The target is the chemotaxis protein CheW from Eubacteriales.

Target sequence: MNENINASTALDDLMGRFLTFYIGDTIYGVELLHVLEIISIQAITSVPKVPNYIKGIINLRGKIVPVVDVRLKLGKEEREYDERTCIIVVSIDEMSVGLIVDRVSEVVDIDNVGLSAPPELSSSSTNQYLSSIAKIEDKVILNIDLERFFFEEIGGIL

Starting minibinder sequence: GEVDVKIKPVEPVKNLEEFIRILKEWKEKGADVALIFPYEDPEDGKRYLEMMIFKDNNIYYYKLEI

All structures, and the effects of every substitution, are computed predictions rather than measurements.

## Mutant 1

Does Lys24→His improve the binder's recognition of CheW?

Prediction: No, recognition is essentially unaffected. Neither side chain at this helix position keeps a steady contact with the target, so the starting design remains the current lead.

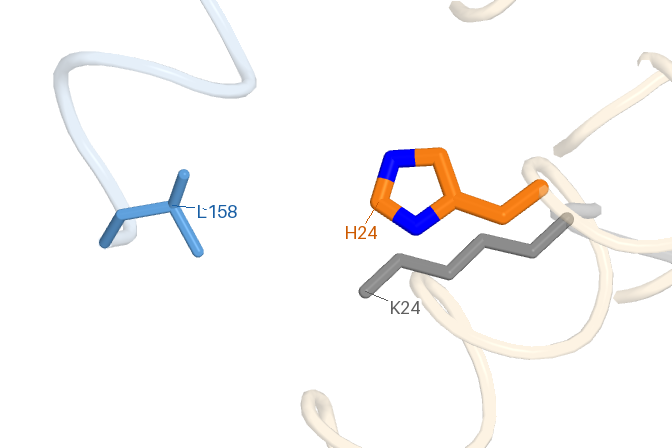
Lys24→His near target Leu158, with the old side chain gray, the new one orange and the target blue. The close-ups each come from a single predicted structure, whose polar contacts are dashed; only those that persist from model to model count as bonds in the text.

## Mutant 2

Does Leu35→Lys + Tyr61→Met disrupt association with the target?

Prediction: Yes, association is disrupted. In the current lead, Leu35 on the first strand rests against target Ile54 and Pro66, while Tyr61 on the third touches target Pro48 and hydrogen-bonds to its backbone. The mutant cannot be placed reliably, so its contacts are unknown. A charge on that nonpolar patch is plausibly costly, but this pair cannot separate the two effects.

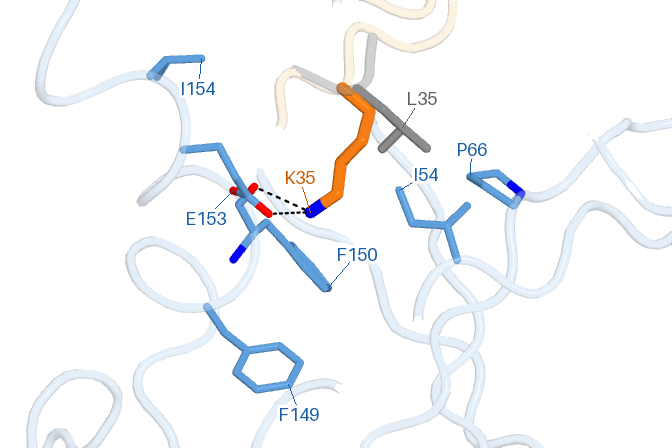
Leu35→Lys, with target Ile54, Pro66, Phe149 and Phe150.

## Mutant 3

True or false: Val33→Gly boosts affinity for the target.

Prediction: True, modelled affinity rises sharply. Val33, on the first strand, leans on target Pro66, whereas glycine only grazes target Met95 and Ser96. Elsewhere, binder Ile20, Lys27 and Ala31 gain packing against target Ile154, Asp93 and Met95, respectively. Removing the side chain may let the binder settle closer. This mutant becomes the current lead.

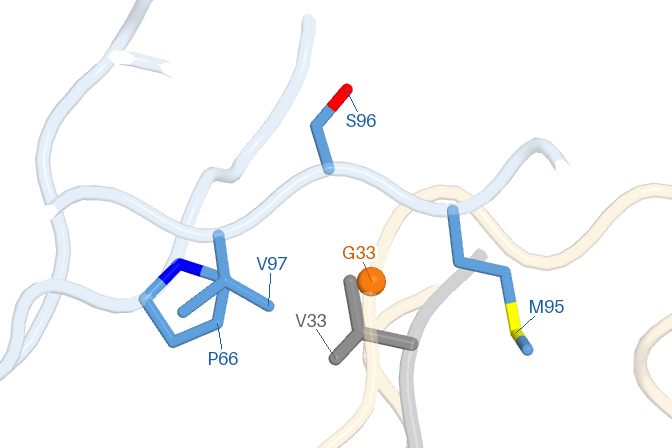
Val33→Gly, with target Pro66, Met95, Ser96 and Val97.

## Mutant 4

For binding, is Ala34→Phe an upgrade or a downgrade?

Prediction: A downgrade. On the first strand, alanine touches target Met95 and Phe151, and the ring adds target Ile92, Val97 and Phe150. However, the binder's helix loses contacts with target Ile154 and Leu158. The extra bulk may prop the surfaces apart, and alanine stays.

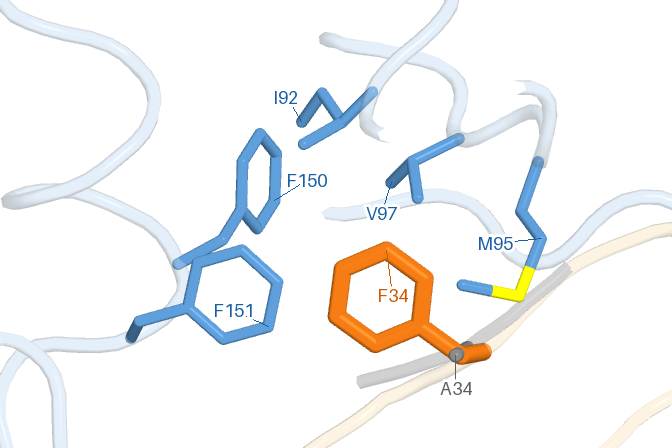
Ala34→Phe, with target Ile92, Met95, Val97, Phe150 and Phe151.

## Mutant 5

Is the Phe54→Tyr mutant a stronger binder than the current lead?

Prediction: No, it is expected to be far weaker. Phe54, on the second strand, lies against target Ile57, Ile64 and Pro66. Tyrosine loses the Ile57 contact and gains no hydrogen bond to the target, suggesting that this greasy patch accommodates a hydroxyl poorly.

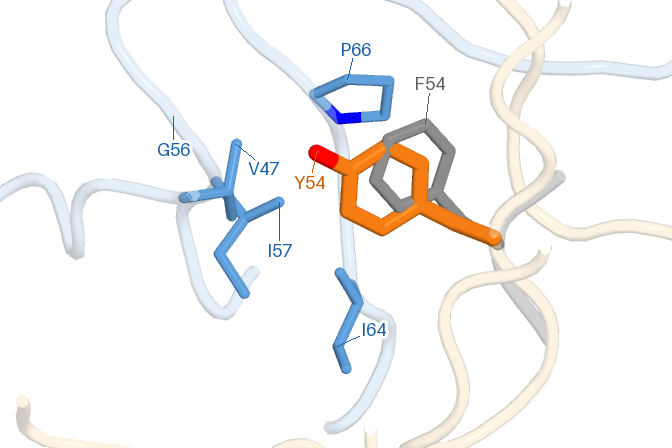
Phe54→Tyr, with target Val47, Ile57, Ile64 and Pro66.

## Mutant 6

Does Val5→Thr + Ala31→Met confer better recognition?

Prediction: No, recognition worsens greatly. Both loop positions keep their target partners, Ile57 and Met95 respectively, but binder Asp32 loses its backbone hydrogen bond to target Ser96, and the helix loses packing against target Asp93 and Ile154. Threonine's polarity, methionine's bulk or both could be responsible.

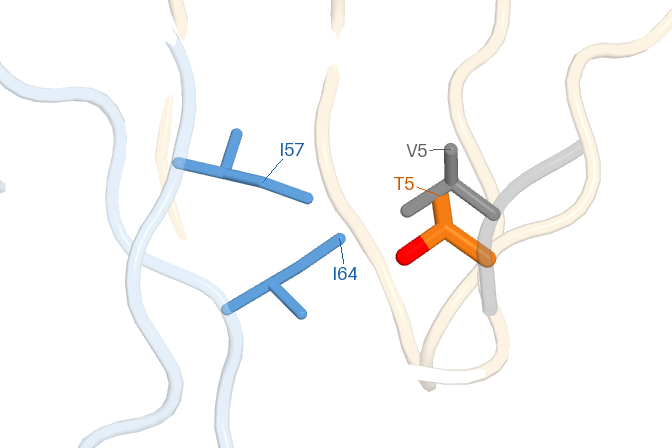
Val5→Thr, with target Ile57 and Ile64.

## Mutant 7

Does Phe37→Tyr + Glu50→Met disrupt association?

Prediction: No, association is promoted. On the first strand, Tyr37 preserves the ring's contacts with target Val50, Pro51 and Ile54 and adds a hydrogen bond to the backbone of target Lys49. Binder position 50, on the second strand, has no lasting target contact before or after. The new bond is an attractive explanation, but neither substitution is tested alone. Both enter the current lead.

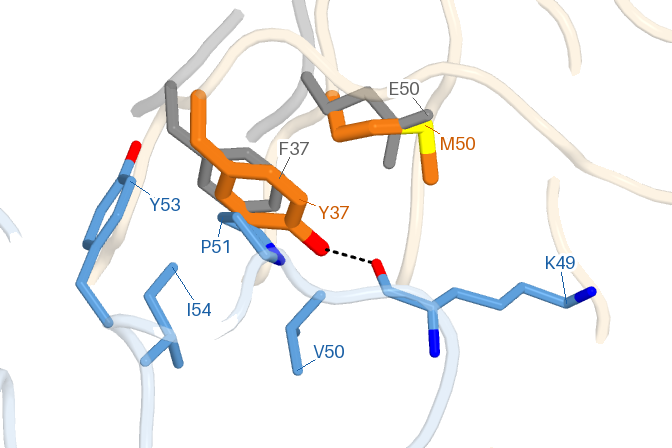
Phe37→Tyr + Glu50→Met, with target Lys49, Val50, Pro51, Tyr53 and Ile54.

## Mutant 8

True or false: Tyr61→Leu raises affinity.

Prediction: False; computed affinity stays about level. Leucine gives up tyrosine's packing and hydrogen bond with target Pro48. New contacts elsewhere, including a backbone hydrogen bond between binder Ile36 and target Phe150, may compensate. The current lead keeps tyrosine.

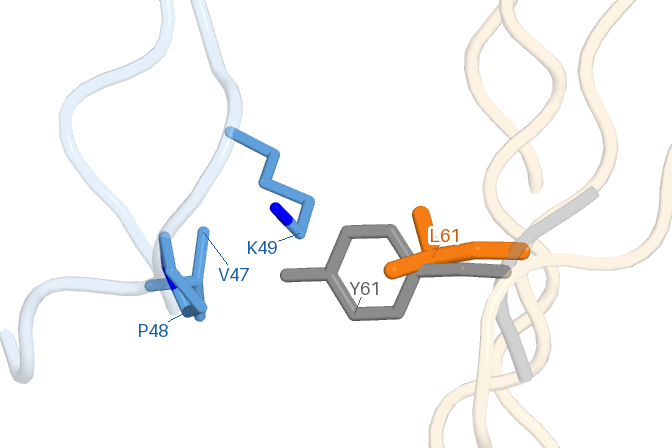
Tyr61→Leu, with target Val47, Pro48 and Lys49.

## Mutant 9

Is Val3→Tyr + Asp32→Trp an upgrade or a downgrade?

Prediction: Neither; it is a sideways move. In the binder's opening loop, Tyr3 adds target Ile64 to valine's partners, Ile57 and Asn59. On the first strand, Trp32 retains the backbone bond to target Ser96 and reaches target Lys63 and Ile64. The added contacts bring no evident benefit, and neither substitution is kept.

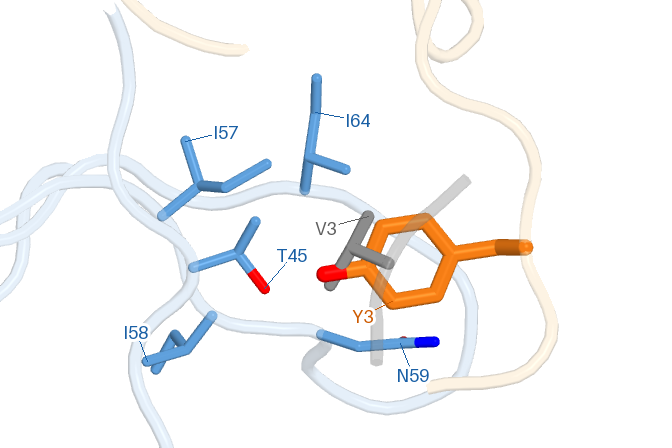
Val3→Tyr, with the old binder laid onto the new pose beside target Thr45, Ile57, Asn59 and Ile64.

## Mutant 10

Does Leu35→Trp make a stronger binder than the current lead?

Prediction: No, modelled binding is much weaker. Leucine nestles among target Ile54, Pro66, Val68, Val97 and Phe150. Tryptophan loses Pro66, and binder Met52 parts from target Val47. The double ring is probably too large for this hydrophobic pocket.

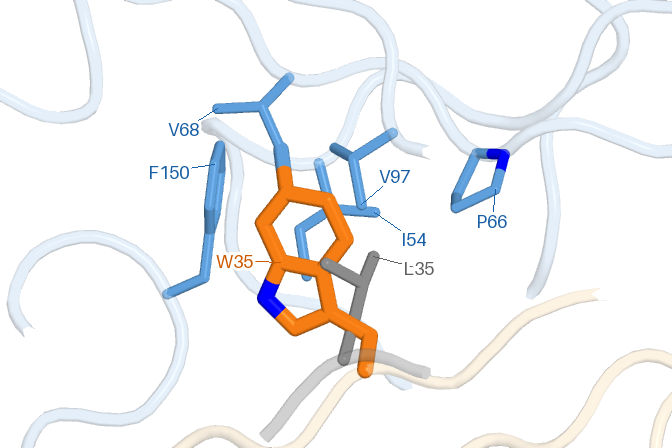
Leu35→Trp, with target Ile54, Pro66, Val68, Val97 and Phe150.

## Mutant 11

Does Leu23→Phe improve recognition of CheW?

Prediction: Yes, recognition improves. From the binder's helix, leucine reaches only target Leu158, while phenylalanine also meets target Met95, Phe151 and Ile154. The ring appears to fill nonpolar space between a target strand and helix. Binder Ile36 also gains a backbone hydrogen bond to target Phe150. Phe23 joins the current lead.

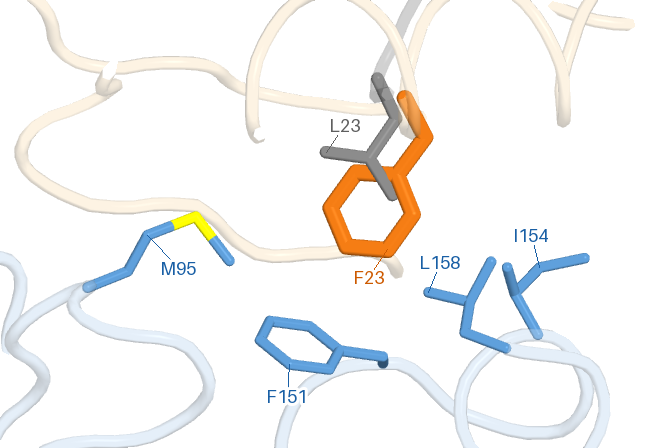
Leu23→Phe, with target Met95, Phe151, Ile154 and Leu158.

## Mutant 12

Does Leu35→Lys, on its own, disrupt association?

Prediction: Yes, association suffers. Lysine keeps target Ile54, Val68 and Phe150 and hydrogen-bonds to the backbone of target Phe149. However, it loses target Pro66 and brings its positive charge near target Lys73. Repulsion and the cost of burying a charge probably outweigh the new bond.

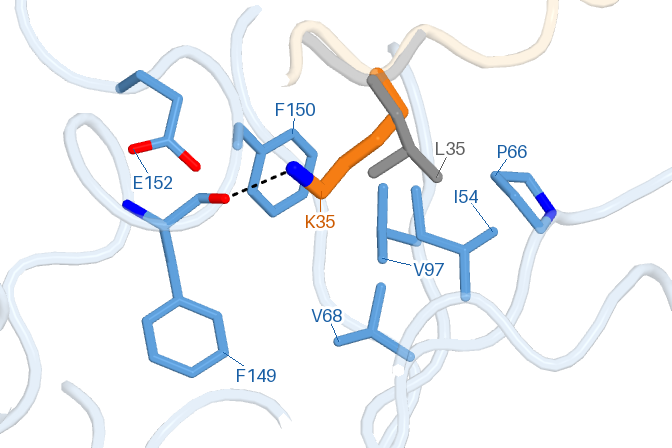
Leu35→Lys, with target Ile54, Pro66, Val68, Phe149 and Phe150.

## Mutant 13

True or false: Ala34→Arg + Ile59→Val increases affinity.

Prediction: False; expected affinity falls steeply. Arginine keeps target Met95, adds Phe151 and forms a salt bridge with target Asp93. Yet binder Ile20 and Phe23 both lose target Ile154, and Ile36 loses its backbone bond. On the third strand, Val59 gives up isoleucine's faint contacts with target Val47 and Ile57. Crowding at position 34 would fit the Ala34→Phe result, though valine may share the blame.

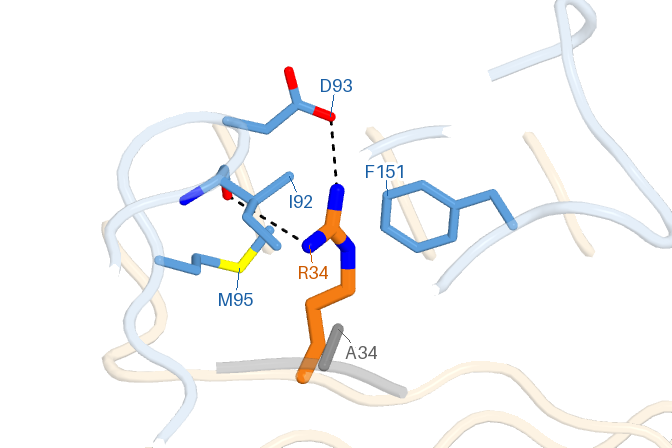
Ala34→Arg, with target Ile92, Asp93, Met95 and Phe151.

## Mutant 14

For binding, is Val10→Pro + Asn57→Lys a step up or down?

Prediction: Neither; it is a step sideways. Both positions lie in binder loops. Proline touches target Lys49 as valine does, and lysine trades asparagine's contact with target Ile64 for a hydrogen bond to the backbone of target Gly62. Neither is carried forward.

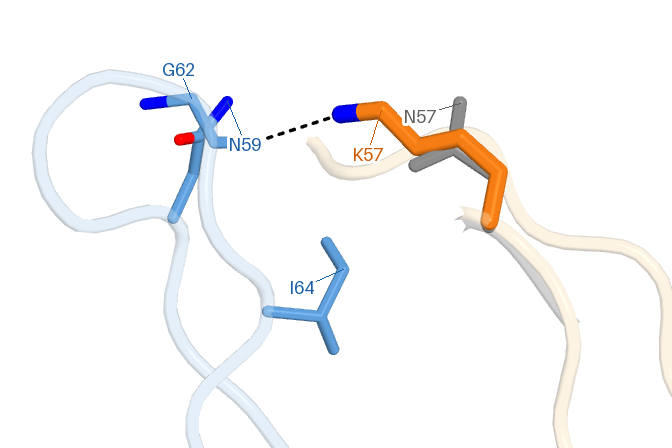
Asn57→Lys, with target Asn59, Gly62 and Ile64.

## Mutant 15

Is the Asn57→Gly mutant a stronger binder than the current lead?

Prediction: No, the two are computed to be about equivalent. Glycine drops the loop's contact with target Ile64, which suggests that this contact contributes little. The current lead stands.

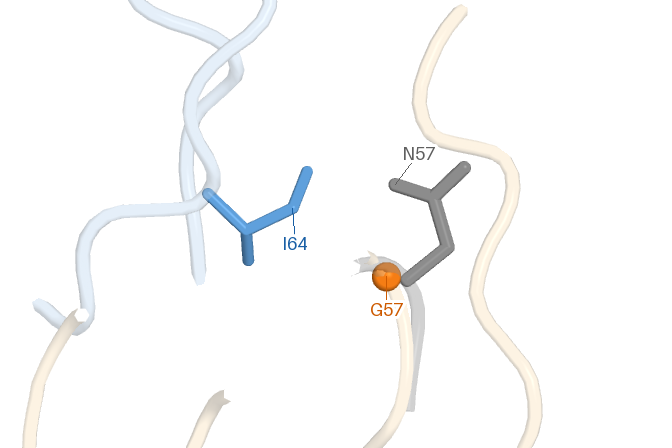
Asn57→Gly, with target Ile64.

## Mutant 16

Does Ala34→Pro + Leu35→Phe confer improved recognition?

Prediction: No, recognition becomes far worse. In the current lead, Ala34 touches target Met95, and Leu35 meets target Ile54, Pro66, Val68 and Phe150. The mutant has no trustworthy bound arrangement, so contacts cannot explain the result. Proline may distort the strand and phenylalanine may crowd the pocket, but neither effect is isolated.

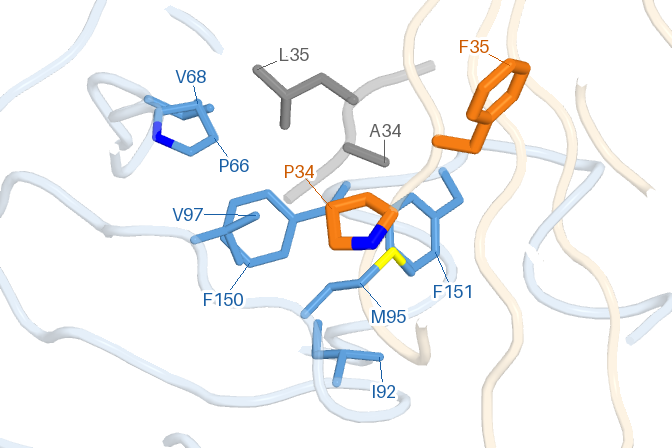
Ala34→Pro + Leu35→Phe, laid onto the earlier design's pose beside target Pro66, Val68, Met95 and Phe150.

## What does CheW want from a binder?

The best design overall is mutant 11, which carries Leu23→Phe + Val33→Gly + Phe37→Tyr + Glu50→Met and is predicted to bind far better than the start.

Final sequence: GEVDVKIKPVEPVKNLEEFIRIFKEWKEKGADGALIYPYEDPEDGKRYLMMMIFKDNNIYYYKLEI

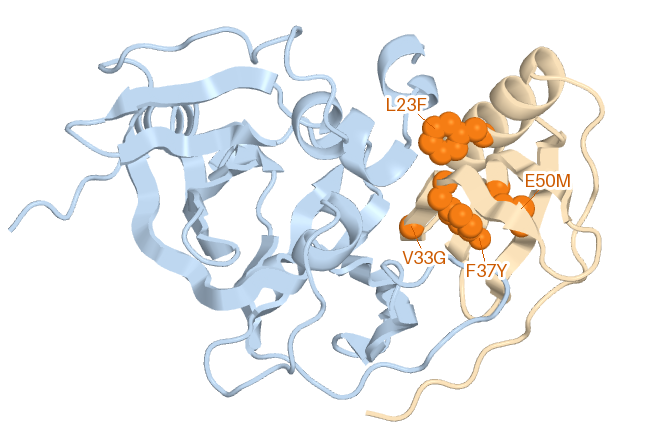
The final complex, with the target pale blue, the binder pale orange and side chains that differ from the start as orange spheres.

The predictions favor a largely hydrophobic face with carefully sized side chains. On the binder's first strand, they prefer glycine at 33, a small alanine at 34 and leucine at 35, flanked by backbone hydrogen bonds from Asp32 and Ile36 to target Ser96 and Phe150.

Aromatic rings suit three surrounding sites: Phe23 against target Met95, Phe151 and Ile154; Phe54 against target Ile57 and Pro66; and Tyr37 beside the target's Lys49 to Pro51 loop, although its benefit is seen only together with binder Met50. Binder positions 3, 10, 24, 32, 57 and 61 tolerate certain replacements without gain.

The predictions argue against bulk at 34, a positive charge or an oversized ring at 35, and a hydroxyl on the ring at 54. They also disfavor the pairs Val5→Thr + Ala31→Met and Ala34→Pro + Leu35→Phe. Extra local contacts, even a salt bridge, are not favored when they come at the expense of the helix's packing against target Ile154.